User: The target is coatomer subunit delta from Dikarya, possibly just one domain: MVVLAASICTKGGKPVISRQFREMPRSRIDRLLTSFPKLIPANSQHTSIEAQDVCYVYQLLEDLYILLITNKGSNILQDIDTLHLFVS

The starting antibody Fv is: VH: EVQLVQSGAEVKEPGSSVKVSCKASGGNFRYQELSWVRQAPGQGLEWMGVILPILGRTNYAQKFQGRVTITADESTTTVYMELSSLRSDDTALYYCARNPNYYYSDGDDDDDKDPWGQGTLVTVSS VL: AIRMTQSPSSLSASVGDRVTITCRASQSIYILLNWYQQKPGKAPKVLIYGASKLQSGVPSRFSGSGSGTDFTLTISRLQPEDFATYYCQQDFLPPYSFGGGTKVEIK

Folding the sequences together gives this model.
């Protein structure tokens, strides 16, 4: 399991601040962040979404999403714990 | 270009408080995570706390918990650090600094320098 | 809090030497480690961020490596202007702790 990046996004889907936890092209991070808002179910309180290549583990905080991007096969409970440390 | 300009030196009595300002220019203020770091004479760097204005969130080192308050004023793009109950060992040079490990999506992809303020000397008389 | 152990605390070197400074974190910080240079009377300056990314304007003789807990700053050919104090800092989790510093002095 590996965390790839963390980000804060607006509810409209605009990423405003991000950082990468592993070495990778910036363009990959940008594409993953652009895809995230399109995957969120309306009126959902889900905390994770499995996409094609990655997982998004996220929390809504006021009008912002705070999220981790992880590779597939990641431990969701551990990733939720990591997200809570990031936002605390 | 992002620049951080701090308020001037201060001389304080023990038991009093000091409030140091850090005016940020350039970039989008709300997105900038700013730390306060101090350095006592002849000593290393000591991290005090951080604010991220977009979340309105602060975090403080345990040593300063209860004595330090960091705030931001978006209208003046200024961050403040207030340290109360001053003691002689609070004499130090106080810096504000932008944390370098964030990508800031303010529409610009260039490498902005991640600046430090010039420092504010706070002297607490014995 | 994450403790950062930096070594050595000081070293003496000659112009042209290869200099290596290490920093160890008490737990994994992924690649979220910064290196700073500080000259007397001046504010610190970012050299390296994200463990290995060279800040704009920093000479290529500076390099950083490592991930997880063990990190290294290398100066491949020390120049007269490189005599300074160097600090590592993690910014994975607050408090964003600094290492104790390494003073690089002329031999």
């Amino acid at each position: 399991m590996v965390v790839l990046a963390a980000s804060i996004c607006t509810k409209g889907g605009k990423p405003v601040i991000s950082r990468q936890f592993r070495e990778m092209p910036r363009s990959r991070i940008d594409r993953l962040l652009t895809s995230f808002p399109k995957l969120i179910p309306a009126n959902s309180q889900h905390t994770s979404i499995e996409a094609q290549d990655v997982c998004y583990v996220y929390q809504l905080l006021e009008d912002l999403y705070i999220l981790l991007i992880t590779n597939k096969g990641s431990n969701i409970l551990q990733d939720i714990d990591t997200l809570h440390l990031f936002v605390s | 270009e992002v620049q951080l300009v701090q308020s001037g030196a201060e001389v304080k009595e023990p038991g009093s408080s000091v409030k140091v300002s850090c005016k940020a220019s350039g970039g989008n203020f709300r997105y900038q995570e700013l730390s306060w770091v101090r350095q006592a004479p002849g000593q290393g760097l000591e991290w005090m706390g951080v604010i991220l204005p977009i979340l309105g969130r602060t975090n403080y080192a345990q040593k300063f918990q209860g004595r330090v308050t960091i705030t931001a004023d978006e209208s003046t793009t200024t961050v403040y650090m207030e340290l109360s109950s001053l003691r002689s060992d609070d004499t130090a040079l106080y810096y504000c600094a932008r944390n370098p490990n964030y990508y800031y999506s303010d529409g610009d992809d260039d490498d902005d320098k991640d600046p430090w303020g010039q420092g504010t000397l706070v002297t607490v008389s014995s | 809090a994450i403790r950062m152990t930096q070594s050595p605390s000081s070293l003496s070197a000659s112009v042209g030497d290869r200099v290596t400074i290490t920093c160890r974190a008490s737990q994994s910080i992924y690649i979220l480690l910064n290196w700073y240079q500080q000259k007397p009377g001046k504010a610190p300056k970012v050299l390296i961020y994200g463990a290995s990314k060279l800040q704009s304007g920093v000479p290529s003789r500076f390099s950083g490596s490592g991930s997880g807990t063990d990190f290294t700053l290398t100066i491949s050919r020390l120049q007269p202007e490189d005599f300074a104090t160097y600090y590592c800092q993690q910014d994975f989790l607050p408090p964003y702790s600094f290492g104790g510093g390494t003073k690089v002095e002329i031999k």

Where do they meet?

Reply: Numbering runs sequentially along each chain, and residues without a VH or VL label are the target's. CDR-H3 lies along the Val16–Arg19 strand and reaches Arg26. CDR-H2 covers hydrophobic Ile8, Leu64 and Ile66, while VL surrounds Phe21 and touches Leu85 and Phe86. All structures and binding outcomes here come from prediction, not measurement.

User: What does VH p.Tyr104Val do?

Reply: It is computed to be favorable and becomes the template, the design to beat. This CDR-H3 position trades packing against Ile17 for a backbone hydrogen bond to Arg26, and VH Asp106 gains a salt bridge with Lys14. The smaller side chain may let the loop settle differently.

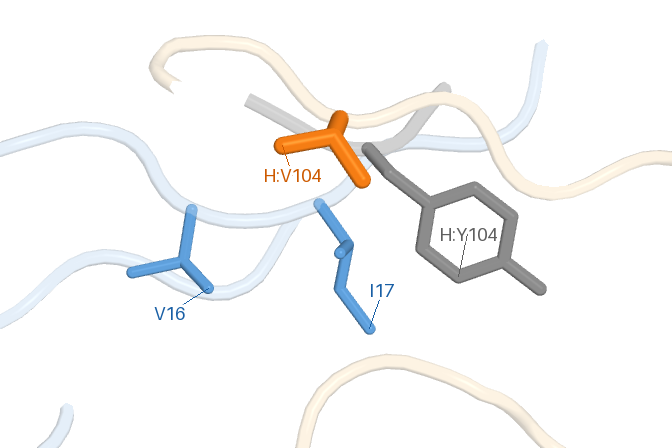
VH p.Tyr104Val near Val16 and Ile17, with the old side chain gray, the new one orange and target residues blue. These views use one predicted model apiece and draw its polar contacts as dashes; a bond that most other predictions lack is treated as absent in the text.

User: What about VH p.Leu34Phe + p.Pro53Leu + p.Val104Tyr + p.Lys113Pro?

Reply: This variant underperforms in silico. The restored tyrosine only grazes Val16 and Ile17, and the other three positions make no stable contact. VH Ser105 loses its backbone bond with Val16, and VH Asp109 its salt bridge with Arg26. The reversion may contribute, but it is not isolated.

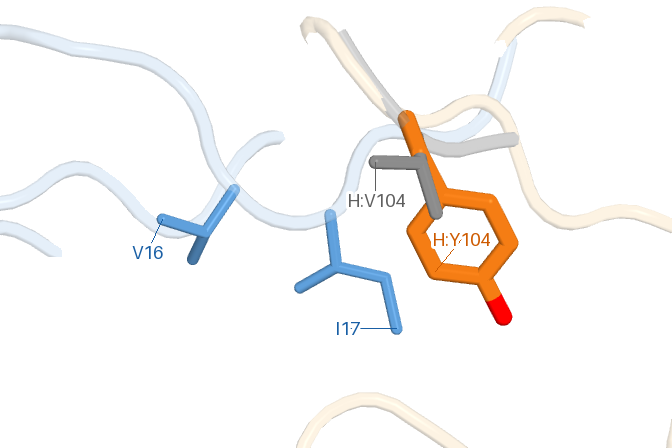
VH p.Val104Tyr beside Val16 and Ile17.

User: And VL p.Lys53Arg?

Reply: It is computed to be neutral, so the template stays. In CDR-L2, lysine brushes Gln20 and Glu23, whereas arginine approaches the likewise positive Arg26. Repulsion might offset a new hydrogen bond from VH Tyr103 to Asp30.

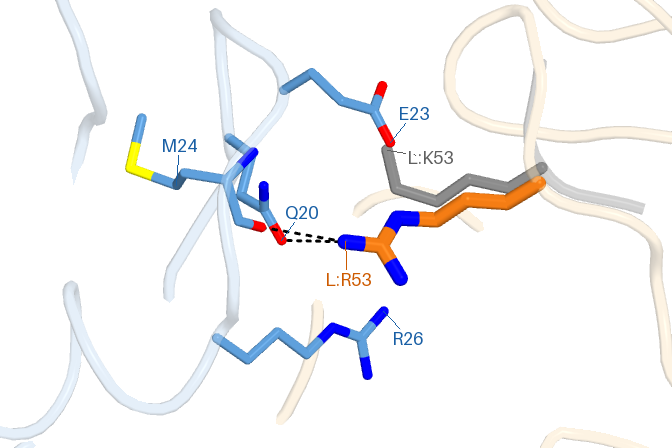
VL p.Lys53Arg with Gln20, Glu23 and Arg26.

User: How does VH p.Tyr31Asp fare?

Reply: The mutation is computed to be unfavorable. Both residues contact Val16 and Ile17 from CDR-H1, but a small, charged carboxylate probably suits that nonpolar surface less than an aromatic ring does.

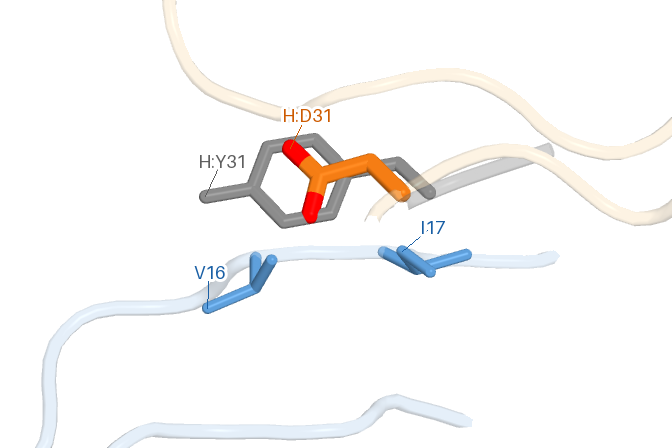
VH p.Tyr31Asp against Val16 and Ile17.

User: What happens with VH p.Tyr102Leu + p.Tyr103Leu + p.Val104Ile + VL p.Leu32Phe?

Reply: In silico, it underperforms. VH Leu102 retains Ile17 and Arg19, but VH Leu103 packs against Gln20 instead of Arg26, and VH Ile104 lacks the bond to Arg26. VL Phe32 adds contact with Arg19 and Gln20, while VH Leu55 leaves Ile66. Losing two CDR-H3 rings may outweigh the added packing.

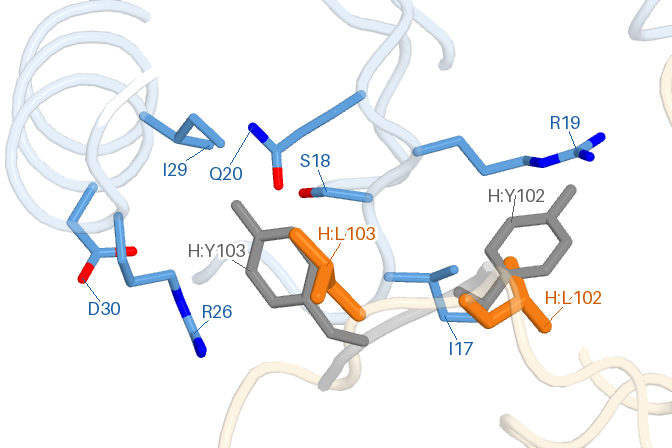
VH p.Tyr102Leu + p.Tyr103Leu near Ile17, Ser18, Arg19 and Arg26.

User: And VH p.Tyr102Arg + p.Ser105Arg + VL p.Ile31Leu + p.Phe92Arg?

Reply: That is computed to be strongly unfavorable. VH Arg102 gives up packing against Ile17 and Arg19, VH Arg105 the backbone bond with Val16, and VL Arg92 the contacts with Phe21 and Phe86. VL Leu31 still touches Phe21 but loses its backbone bond there. Three added positive charges plausibly suit a site bearing Arg19 and Arg26 poorly.

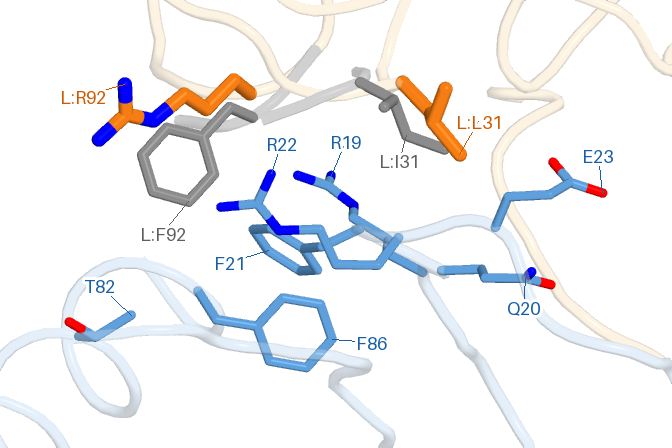
VL p.Ile31Leu + p.Phe92Arg around Arg19, Phe21 and Phe86.

User: What of VH p.Tyr103Phe + p.Ser105Gly + p.Asp106Glu + VL p.Asp91Glu?

Reply: The variant matches the template in silico and is not kept. VH Phe103, VH Gly105 and VL Glu91 preserve backbone bonds with Ser18, Val16 and Arg19, respectively, which may explain the tolerance. VH Glu106 exchanges the Lys14 salt bridge for contacts with Pro15 and Thr34.

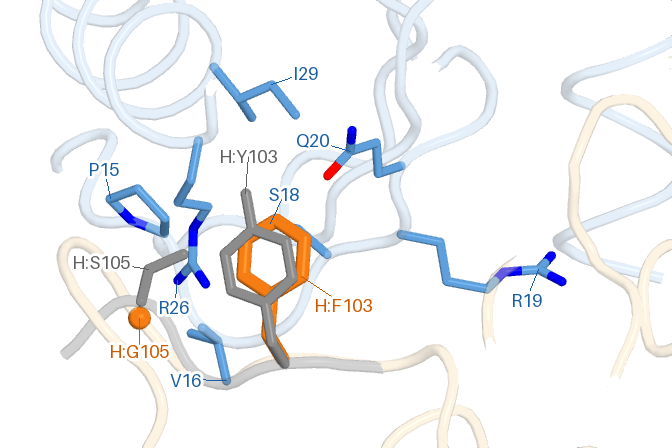
VH p.Tyr103Phe + p.Ser105Gly along Val16, Ser18 and Arg26.

User: How about VH p.Ile54Gln?

Reply: It underperforms badly in silico. Isoleucine packs against Leu64, whereas glutamine contacts Val16. Neighboring VH Leu55 loses Ile8 and Ile66, and VH Ser105 its bond with Val16. A polar amide seems to unseat CDR-H2 from its hydrophobic patch.

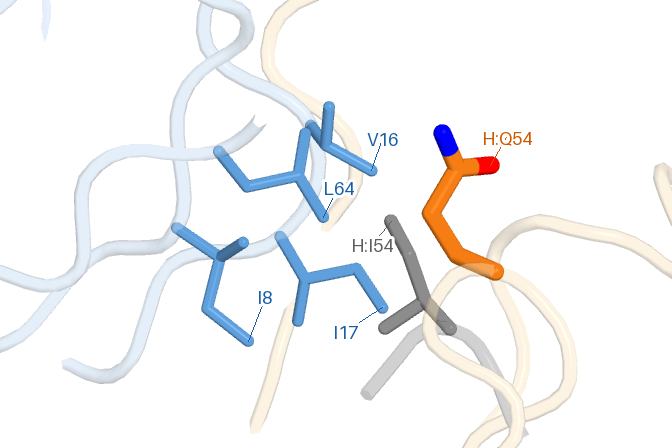
VH p.Ile54Gln near Ile8, Val16 and Leu64.

User: And VH p.Ile54Val + p.Asn101Leu + p.Ser105Asn + VL p.Leu32Phe?

Reply: This combination is computed to be highly unfavorable. The original residues touch Leu64, Phe21 and the stretch from Pro15 to Arg19, but the variant cannot be placed reliably on the target, so contacts cannot explain the result.

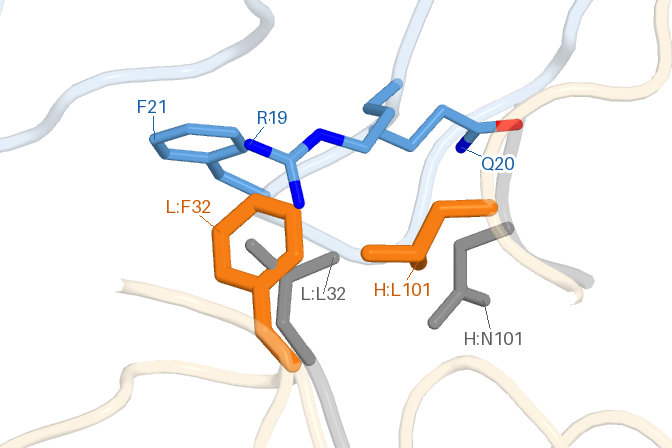
VL p.Leu32Phe + VH p.Asn101Leu, overlaid on the template's pose near Arg19, Gln20 and Phe21.

User: What does VH p.Asn101Glu do?

Reply: In silico, it underperforms by a wide margin. Asparagine only skims Ser18 and Arg19, and glutamate only Ile17 and Ser18, yet VH Tyr103 and VH Ser105 both lose their backbone bonds to the strand. This position may help shape CDR-H3.

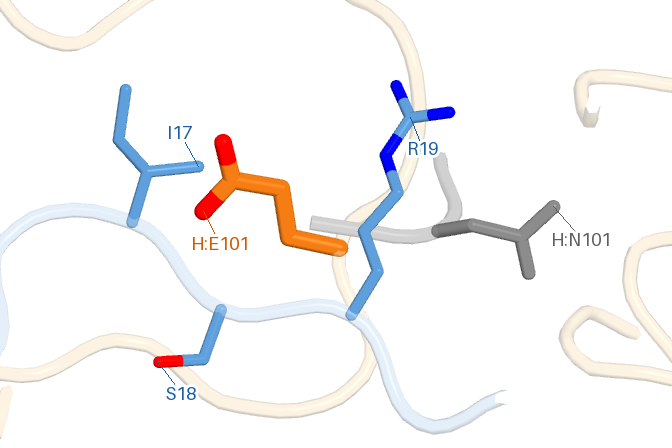
VH p.Asn101Glu beside Ile17, Ser18 and Arg19.

User: What about VH p.Gln32Leu + p.Pro53Ile + p.Tyr102Trp + VL p.Lys53Arg?

Reply: The variant outperforms in silico and becomes the template. VH Trp102 adds Ser18 to the Ile17 and Arg19 contacts, and VH Ser105 gains a hydrogen bond to Ser18, though the Lys14 salt bridge goes. VH Leu32 and VH Ile53 make no stable contact, and VL Arg53, neutral alone, again nears Arg26. The broader ring is a plausible but unisolated contributor.

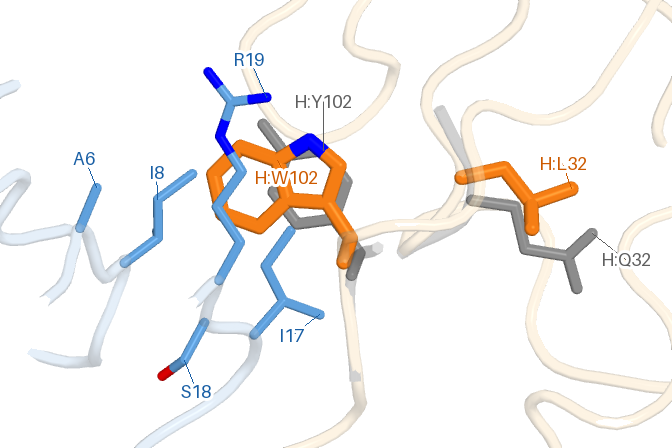
VH p.Tyr102Trp + p.Gln32Leu near Ile17, Ser18 and Arg19.

User: And VH p.Asp106Gly?

Reply: The computed effect is neutral. In this template the aspartate has no stable partner, and glycine merely brushes Asp30, so little seems at stake.

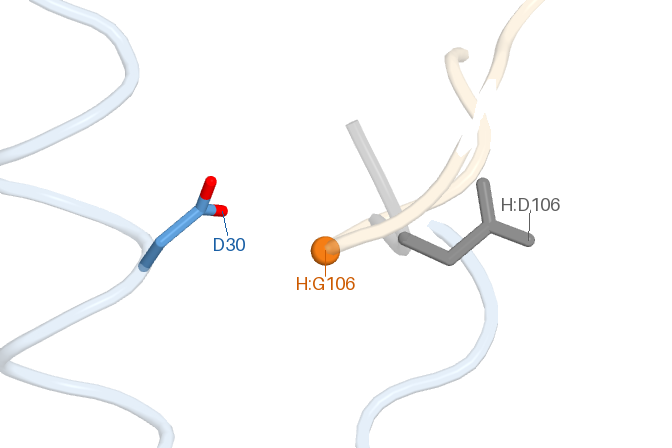
VH p.Asp106Gly near Asp30.

User: How does VH p.Leu34Ile + p.Val104Asp + p.Ser105Thr + VL p.Arg53Lys compare?

Reply: It draws level in silico. VH Thr105 adds hydrogen bonds with Val16, Ser18 and Arg26, the Lys14 salt bridge returns, and VL Lys53 avoids Arg26. VH Ile34 makes no stable contact, and VH Asp104, like valine in this template, only grazes the target. The contacts do not explain the absence of a gain.

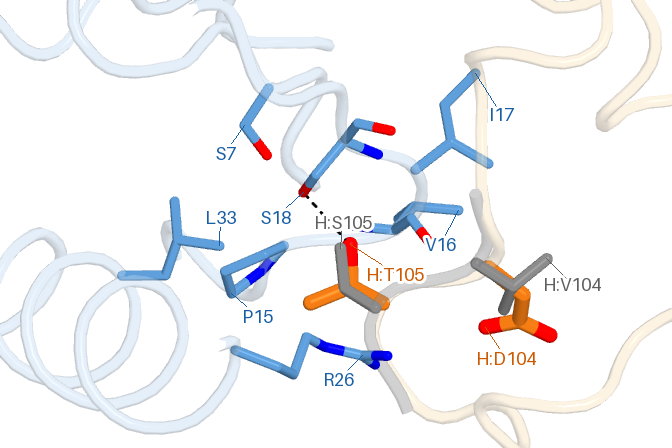
VH p.Ser105Thr + p.Val104Asp near Val16, Ser18 and Arg26.

User: What about VH p.Asn28Thr?

Reply: It is computed to make little difference. Neither residue at this CDR-H1 position holds a contact with the target.

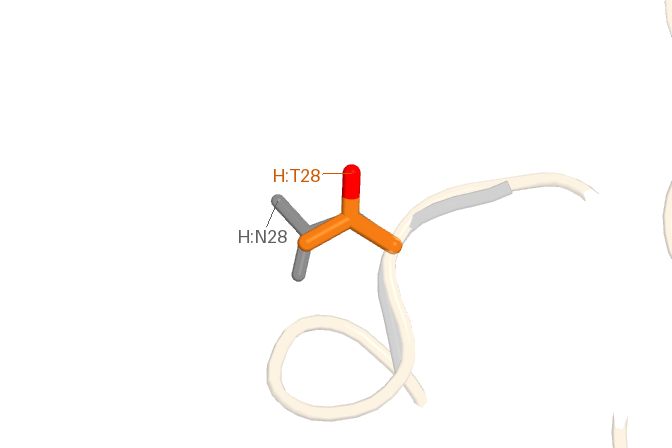
VH p.Asn28Thr, with no target residue close enough to draw.

User: And VH p.Asn99Asp?

Reply: In silico, it performs about the same. Aspartate forms a salt bridge with Arg19 where asparagine has no partner, but VL Phe92 loses its backbone bond to that arginine. The two effects may cancel.

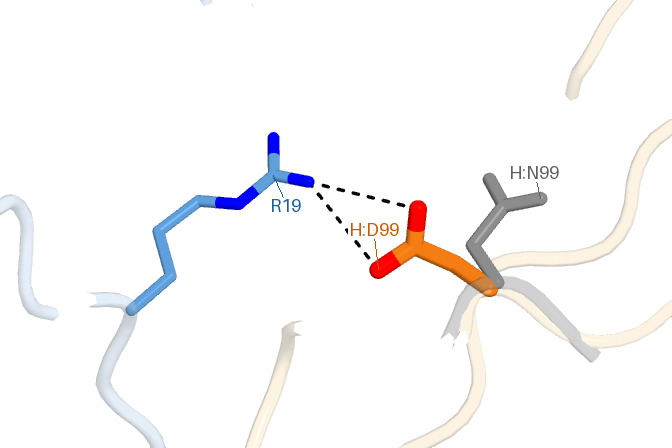
VH p.Asn99Asp beside Arg19.

User: What does VH p.Asp108Ser do?

Reply: This mutation is computed to be neutral. Neither side chain engages the target steadily, so the charge appears dispensable.

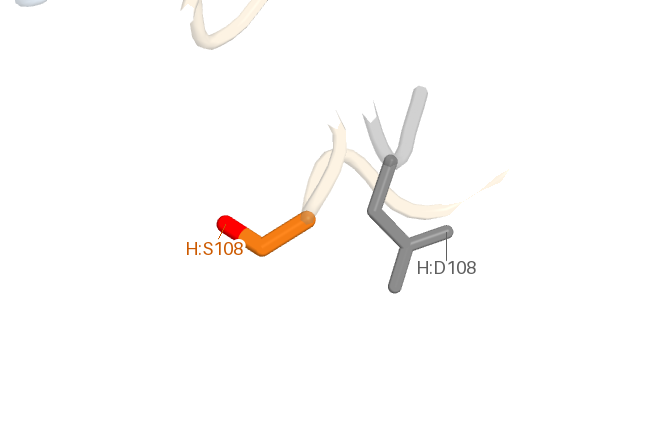
VH p.Asp108Ser, with no target residue in drawing range.

User: Which design is best overall?

Reply: The template carrying VH p.Gln32Leu + p.Pro53Ile + p.Tyr102Trp + p.Tyr104Val + VL p.Lys53Arg. It outperforms the start in silico, with moderate confidence in its modelled interface.

Its sequence is: VH: EVQLVQSGAEVKEPGSSVKVSCKASGGNFRYLELSWVRQAPGQGLEWMGVILIILGRTNYAQKFQGRVTITADESTTTVYMELSSLRSDDTALYYCARNPNWYVSDGDDDDDKDPWGQGTLVTVSS VL: AIRMTQSPSSLSASVGDRVTITCRASQSIYILLNWYQQKPGKAPKVLIYGASRLQSGVPSRFSGSGSGTDFTLTISRLQPEDFATYYCQQDFLPPYSFGGGTKVEIK

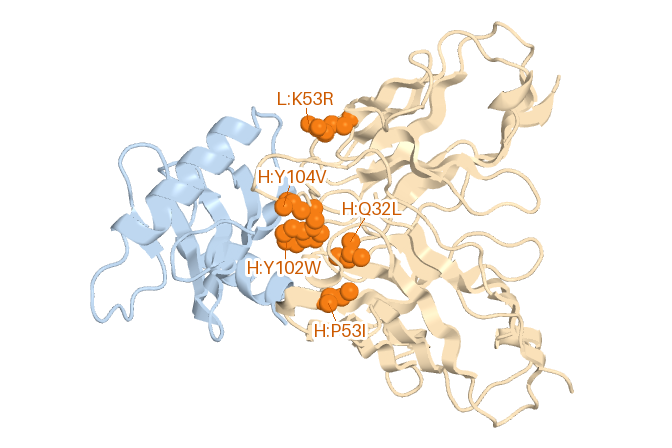
The whole complex, with the target pale blue, the binder pale orange and side chains differing from the start as orange spheres.

User: What does this target want from a binder?

Reply: The predictions favor a CDR-H3 that pairs with the target's strand through backbone bonds from VH 103 and 105. That goes with aromatics at VH 102 and 103, a small residue at VH 105, and valine over tyrosine at VH 104. They also favor nonpolar coverage: VH Tyr31 on Val16 and Ile17, and VH Ile54 and Leu55 on Ile8, Leu64 and Ile66. The best model retains VL Tyr30, Ile31, Leu32 and Phe92 around Phe21, VL Leu93 on Leu85 and Phe86, and VH Asp109 paired with Arg26.

They disfavor aspartate at VH 31, glutamine at VH 54, glutamate at VH 101, and several arginines replacing contact residues together. VH 28, 106 and 108 tolerate the substitutions tried, and extra hydrogen bonds or salt bridges do not guarantee stronger predicted binding.